Engineer: A tryptophan on a loop stands out in this site on a phage tail protein from Enterobacteriaceae, with several residues of our nanobody gathered around it.

The target sequence is: MNYVYSAKNNVFFPVILLDSYKAAGWDTSDVVPVEESVQVEFTTYKKGKICTPGADGMPAWGDVPIVTPPHGDGDAVSPESLAL

The starting nanobody is: QVKLEESGGGLVQAGGSLRLSCAASGSLSSFLAVGWFRQAPGKEREFVADIRIDDGKIYYADSVKGRFTIYRDNYKNTVYLQMNSLKPEDTAVYYCNAINRATRGMYWGQGTQVTVSS

Modelled complex:
């Protein structure tokens, strides 16, 4: 399956769905093709890590942030639950 | 593991309404986006609507704007699609889709059939 990666959205879009996302108004202006092995690596659970945009606009591993309830609905979210 | 369960599909006459539900097995806050795609027989799967969880921004396909409304209930970890003024061309299997915030992986429900008779 062919994928593109958007650093702005930090999302892998399947190529077959990309036009549909664009037509609905998602910003797809920065997408780059990625190999399937890259998509699989960065969408597979890795303890303590989260996929983040790299400086080159490609996916990279970052550390799971320590979450204080900045989203305002009172839930405390552990680093492990973000990695689910 | 995250699971998405769709419900609310069925047979309805043109001009009618249905409400689809997508219940997540975990908190909606674990997703970047949750929404709906549909696939009619012989066609490619297409975007219908979604909600970005972090900022609440909502996107609709042009073909459903003004007729469909997407919204969420954080207490039930459920995203709804209210479909009004249904047309035969809305006939499709509707799939819930979510993008996990941590892994960026996409998850899909099993689909629910919507059939709109003329």
């Amino acid at each position: 399956m062919n994928y593109v990666y958007s650093a702005k959205n930090n999302v892998f879009f399947p190529v077959i769905l990309l036009d549909s996302y664009k037509a609905a108004g998602w910003d797809t202006s920065d997408v780059v093709p990625v190999e399937e092995s890259v998509q699989v690596e960065f969408t597979t659970y890795k303890k303590g890590k989260i996929c983040t945009p790299g400086a080159d606009g490609m996916p990279a591993w970052g550390d799971v942030p320590i979450v204080t309830p900045p989203h305002g609905d009172g839930d405390a979210v552990s680093p492990e639950s973000l990695a689910l | 593991q995250v699971k998405l369960e769709e419900s609310g599909g069925g047979l309805v006459q043109a001009g009618g309404s249905l409400r689809l539900s997508c219940a997540a097995s975990g908190s909606l806050s674990s997703f970047l986006a949750v929404g709906w795609f549909r696939q009619a027989p012989g066609k490619e799967r297409e975007f219908v609507a979604d909600i970005r969880i972090d900022d609440g921004k909502i996107y609709y396909a042009d073909s459903v704007k003004g007729r469909f409304t997407i919204y969420r209930d954080n207490y039930k970890n459920t995203v709804y699609l209210q479909m009004n003024s249904l047309k035969p061309e809305d006939t499709a299997v509707y799939y819930c889709n979510a993008i996990n915030r941590a892994t960026r992986g996409m998850y899909w429900g099993q689909g629910t059939q919507v059939t709109v008779s003329s």

How do they meet?

Analyst: That tryptophan, W26, touches the binder's A33, F47, D50, R52 and Y59, numbered sequentially and not by an antibody scheme. CDR3 reaches another patch, around target T43, I50 and C51. Every structure and outcome here is a computational prediction, and none is measured.

Engineer: The first round is D50G in CDR2. The aspartate hydrogen-bonds to target W26 and rests against it. What happens without it?

Analyst: The design ranks better, so G50 is kept. Glycine makes no lasting contact, and binder A33 leaves W26, but binder R52 and R104 gain hydrogen bonds to the target backbone at N9 and C51, respectively. Removing the aspartate may let both arginines settle more favorably.

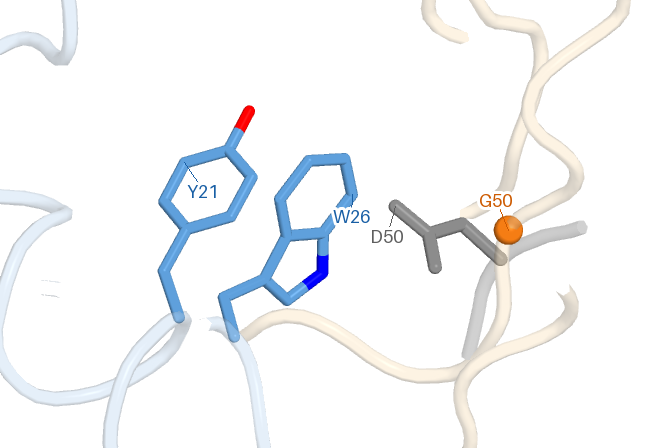
D50G beside target Y21 and W26, with the old side chain gray, the new one orange and target residues blue. The close-ups each come from a single predicted structure, whose polar contacts are dashed; the discussion ignores those that don't recur across predictions.

Engineer: In CDR3, G105 only grazes target T43. What does G105L do?

Analyst: It ranks about level and is not adopted. Leucine does lie against T43, while binder T103 trades target Y45 for T44, apparently for no net benefit.

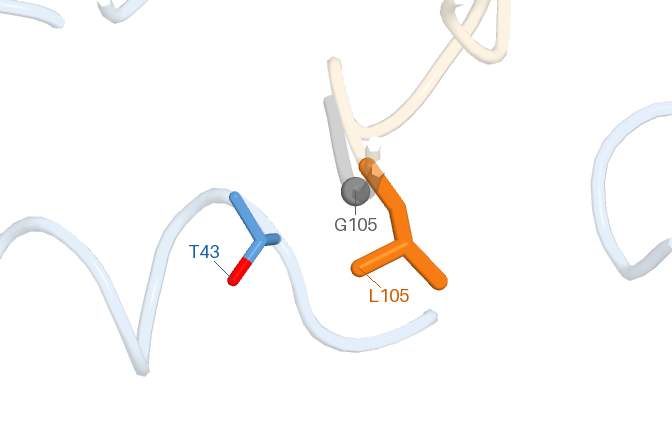
G105L beside target T43.

Engineer: And A102L with G105A? A102 shares a backbone hydrogen bond with target C51, and G105 still skims T43.

Analyst: Together they rank far better, and both carry forward. L102 keeps the bond and adds contact with target I50 and A83. A105 meets T43, and binder T103 again shifts from Y45 to T44. Covering nonpolar surface with leucine is a plausible reason, though this round cannot separate the mutations.

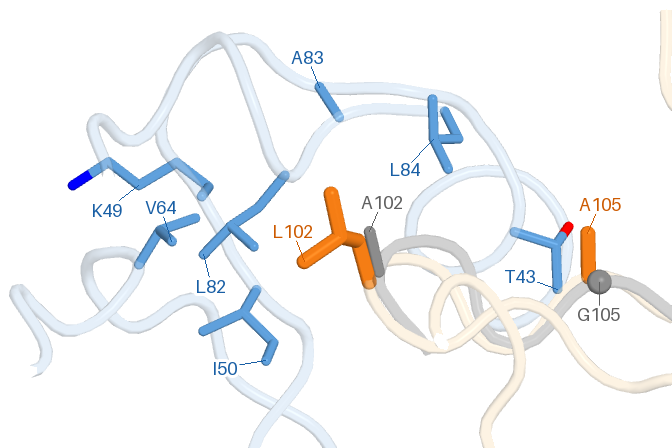
A102L and G105A with target T43, I50, V64 and A83.

Engineer: By now N100 in CDR3 has no stable partner on the target. How does N100L fare?

Analyst: It ranks better and joins the best design so far. Leucine finds no partner either, but binder R104 gains a backbone hydrogen bond with target F42, while binder T103 loses one with T43 and its contact with T44. The effect seems indirect, perhaps through the loop's shape.

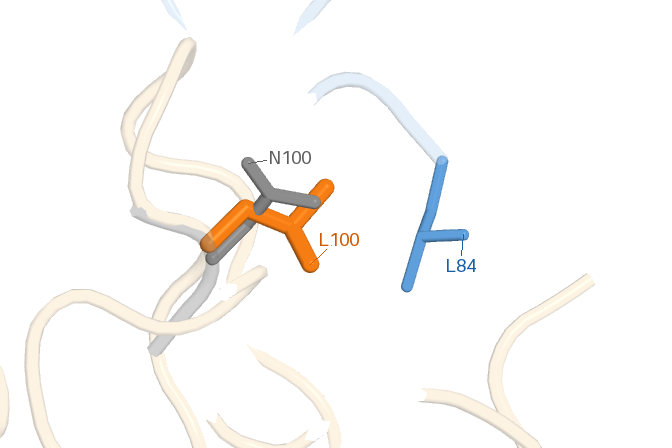
N100L with target L84.

Engineer: A105 sits against target T43. What about A105I?

Analyst: That ranks worse, so alanine stays. Isoleucine touches the same threonine, and binder R52 adds contact with target N9. A side chain branched so near the backbone may fit this loop poorly, though the contacts show no clear cause.

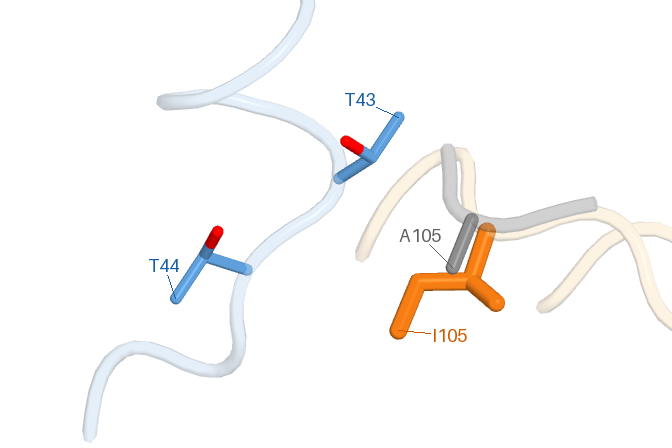
A105I beside target T43 and T44.

Engineer: Now take R52K with R104E. R52 bonds to the backbone of target N9. R104 bonds to target N10, C51 and F42, and lies against N10, F12 and C51.

Analyst: The pair ranks far worse and is dropped. The binder has no reliable predicted placement, so I cannot describe new contacts. Reversing the charge at 104 could disfavor an approach to backbone carbonyls, but either mutation may contribute.

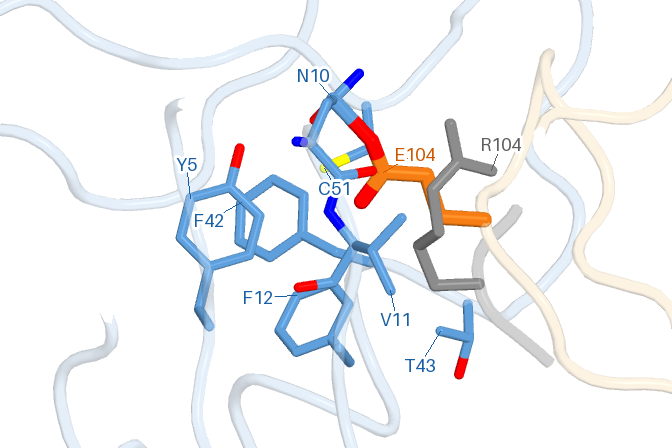
R104E among target N10, F12, F42 and C51.

Engineer: I99 in CDR3 leans on target V11. How does I99F compare?

Analyst: Phenylalanine ranks worse. It still reaches only V11, so the ring brings bulk without a new partner, and isoleucine's shape probably suits the space better.

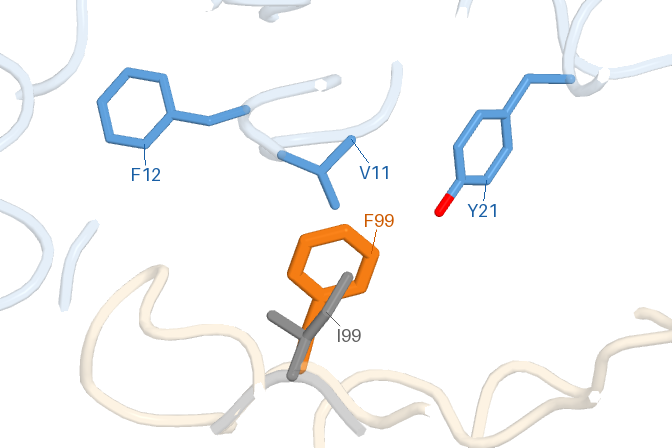
I99F with target V11, F12 and Y21.

Engineer: Over in CDR1, S30 touches target L84. What comes of S30G?

Analyst: The ranking hardly moves, and serine remains. Glycine only brushes L84, which suggests that this contact contributes little.

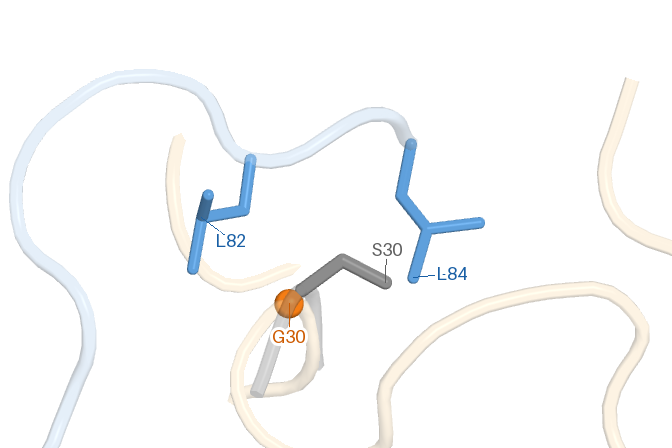
S30G near target L82 and L84.

Engineer: Suppose L102F comes with A105G. L102 now contacts target I50, V64 and A83 besides bonding to C51, and A105 touches T43.

Analyst: The combination ranks worse than the best design so far. F102 retains I50, V64 and the backbone bond but loses A83, and G105 makes only glancing contact with target F42 and T43. Looser packing at either position could be responsible.

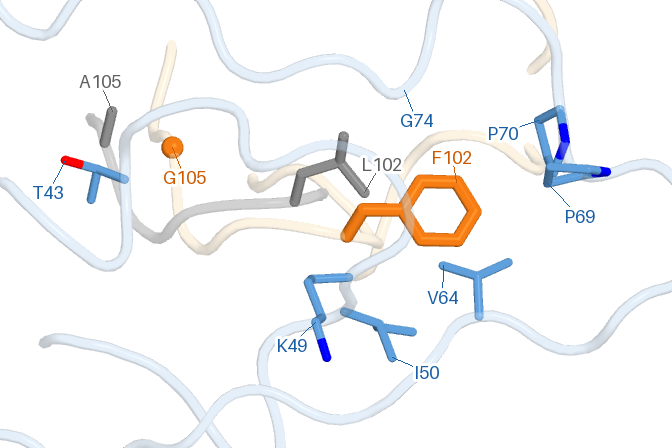
L102F and A105G with target T43, I50 and V64.

Engineer: What of T103Y with R104M? T103 rests on target T43, while R104 has its hydrogen bonds and its packing against target N10, F12 and C51.

Analyst: They rank about the same, and neither is kept. Y103 spreads over target T43, T44, Y45 and W61. M104 preserves the packing and the backbone bond with F42 but gives up the bonds to N10 and C51, and binder R52 adds contact with target N9. Gains may offset losses, or methionine may supply much of what matters about arginine here, a long chain to pack with.

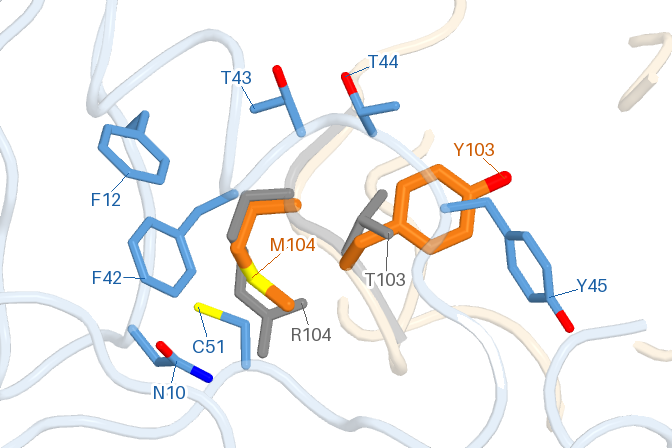
T103Y and R104M with target N10, F12, T43, Y45 and C51.

Engineer: S27 in CDR1 has no regular contact with the target. Does S27L change anything?

Analyst: The rank is essentially unchanged, so S27 stays. Leucine also fails to engage the target, presumably leaving its nonpolar surface with nothing to cover.

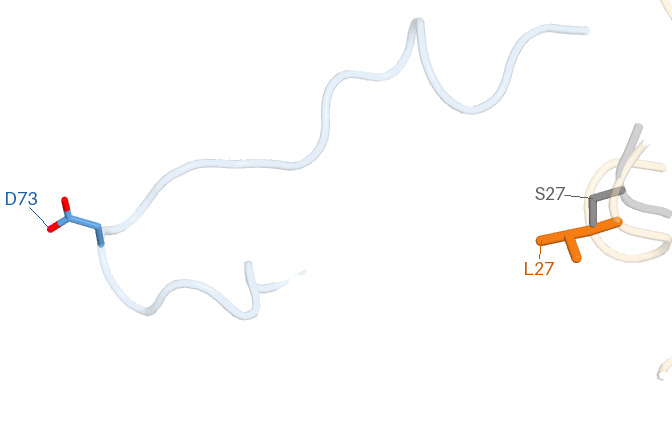
S27L with target D73.

Engineer: Y59 in CDR2 lies against target G25 and W26. How does Y59K do?

Analyst: It ranks far worse. Yet lysine touches both residues and adds a hydrogen bond to the G25 backbone, while binder R104 picks up target V11. A flexible, charged chain is probably a poor substitute for a flat ring against this tryptophan loop.

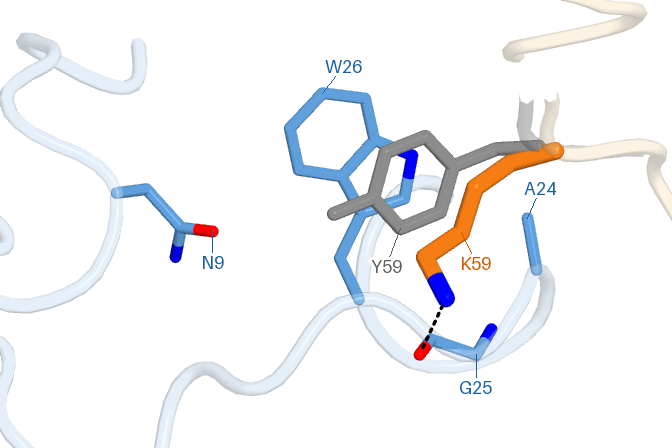
Y59K beside target G25 and W26.

Engineer: And L102S, replacing the leucine that meets target I50, V64 and A83?

Analyst: Serine ranks far worse. The backbone bond with target C51 survives, but the packing against those residues disappears. A small polar side chain seems unable to cover this hydrophobic patch.

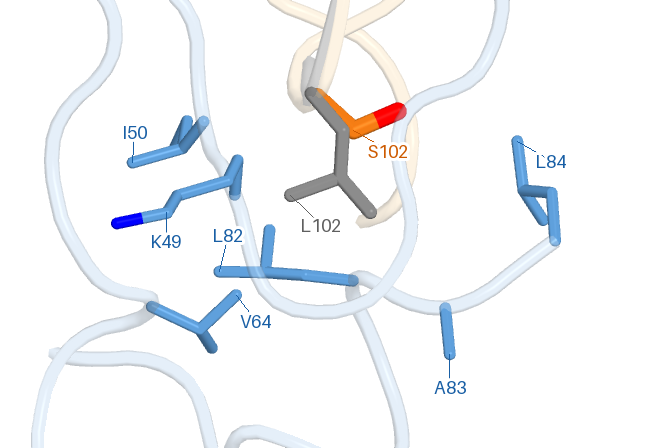
L102S with target I50, V64 and A83.

Engineer: R52 in CDR2 hydrogen-bonds to the backbone of target N9. Where does R52A land?

Analyst: It ranks far worse than the best design so far. Alanine holds no contact, and target V11 loses binder I99 while gaining binder R104. The arginine may be an anchor that also helps position its neighbors.

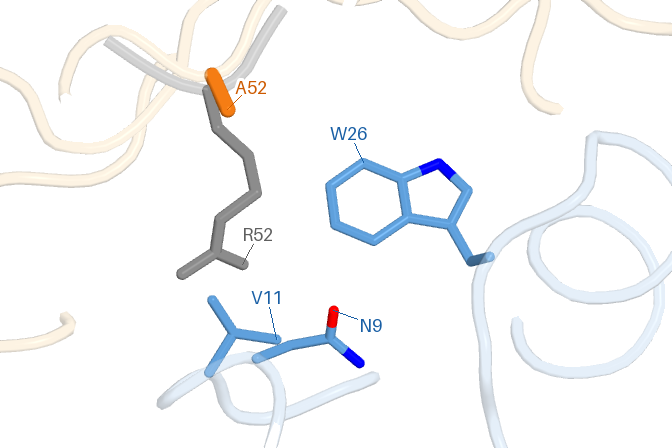
R52A with target N9, V11 and W26.

Engineer: What if the tyrosine over target G25 and W26 becomes alanine, Y59A?

Analyst: That design ranks far worse too. Alanine still touches W26 but no longer reaches G25. Taken with the lysine result, this points to the broad aromatic surface as what matters.

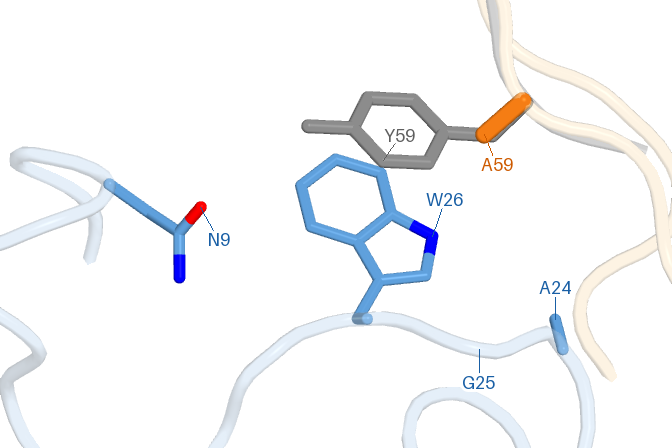
Y59A beside target G25 and W26.

Engineer: The binder's own G26, in CDR1, has no settled contact. What does G26F bring?

Analyst: No real change in rank, and glycine is retained. The ring reaches target S81, and binder R52 adds contact with target N9. Touching a small polar residue near the chain's end probably offers little.

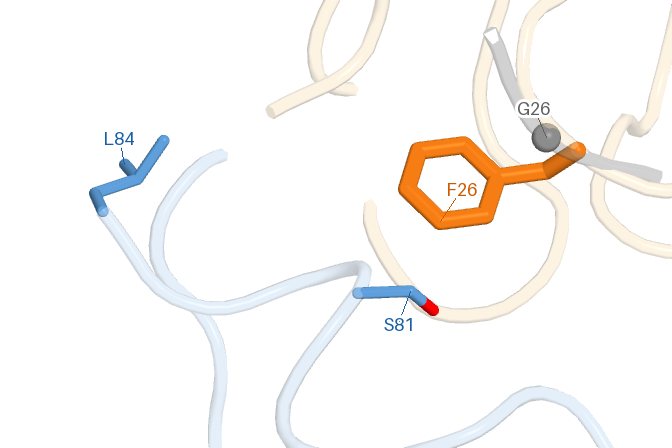
Binder G26F near target S81 and L84.

Engineer: How about R52K alone, at the arginine that bonds to target N9?

Analyst: Lysine ranks worse. It loses that bond and lies on target W26, while binder R104 gains target V11. Positive charge alone appears insufficient, although lysine's remaining contact may explain why it costs less than alanine.

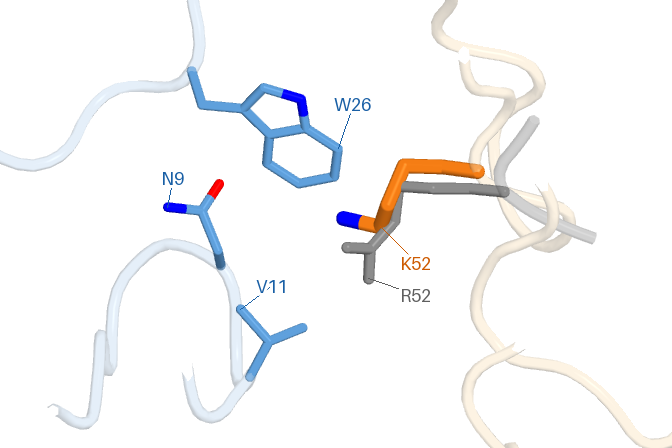
R52K with target N9, V11 and W26.

Engineer: L102D puts an acid where leucine contacts target I50, V64 and A83. What follows?

Analyst: The design ranks worse. Aspartate keeps I50 and the backbone bond with target C51, but loses V64 and A83. Its charge likely suits the patch poorly, while its hold on I50 may soften the loss relative to serine.

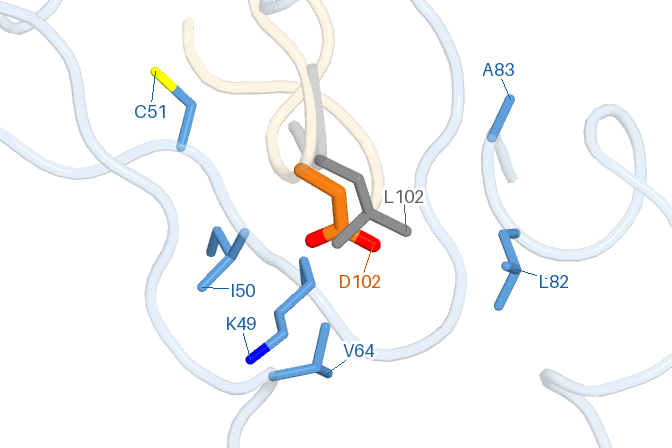
L102D with target I50, C51, V64 and A83.

Engineer: L102A restores the starting residue at that same patch, with A105 still present. How does it rank?

Analyst: Far worse, so leucine stays. Only the backbone bond with target C51 remains. This isolates the leucine side chain and suggests that it supplies much of the gain from A102L with G105A.

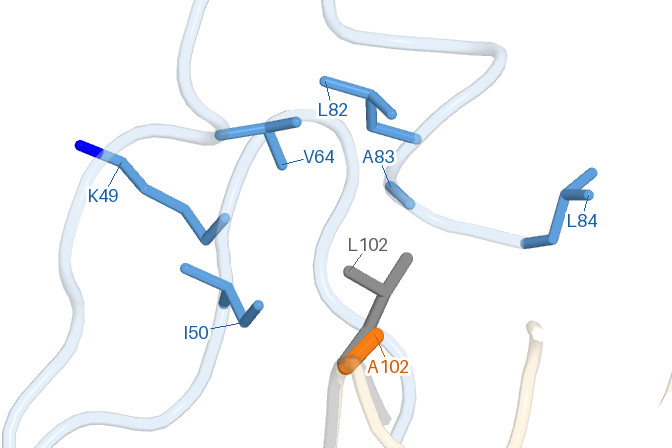
L102A with target I50, V64 and A83.

Engineer: Which design comes out best overall?

Analyst: The one carrying D50G, N100L, A102L and G105A. It ranks far better than the start, and its interface is predicted with confidence.

Its sequence is: QVKLEESGGGLVQAGGSLRLSCAASGSLSSFLAVGWFRQAPGKEREFVAGIRIDDGKIYYADSVKGRFTIYRDNYKNTVYLQMNSLKPEDTAVYYCNAILRLTRAMYWGQGTQVTVSS

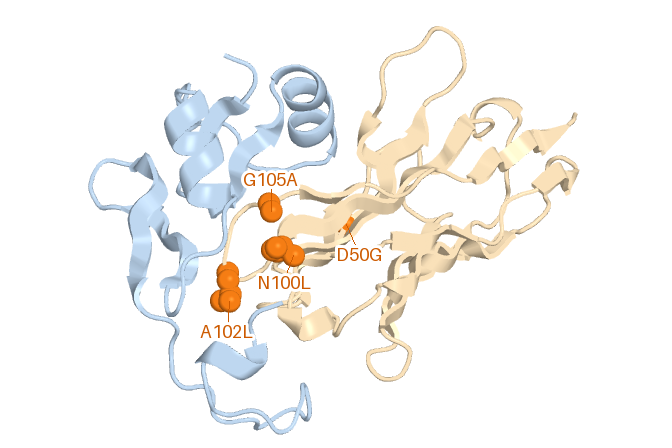
The whole final complex, with the target pale blue, the binder pale orange and side chains that differ from the start as orange spheres.

Engineer: So what does this target want from a binder?

Analyst: In CDR2, the predictions favor tyrosine at 59 against target G25 and W26, and arginine at 52 reaching the N9 backbone, with glycine preferred to aspartate at 50. Framework F37, F47 and W108 cover the target helix around L17 and Y21, though no mutation tests them.

In CDR3, they favor leucine at 102 on target I50, V64 and A83, isoleucine at 99 on V11, and a compact alanine at 105 on T43. Leucine at 100 seems to help indirectly. Position 104 lays a long side chain along target N10, F12 and C51, either arginine or, alongside Y103, methionine. Backbone hydrogen bonds to target C51 and F42 appear to hold this loop in place.

The predictions disfavor small or charged residues at 102, lysine or alanine at 52 and 59, phenylalanine at 99 and isoleucine at 105, as well as the pairs R52K with R104E and L102F with A105G. The CDR1 mutations make little difference. Extra contacts alone do not ensure better predicted binding, so match each side chain's shape and chemistry to the surface it faces.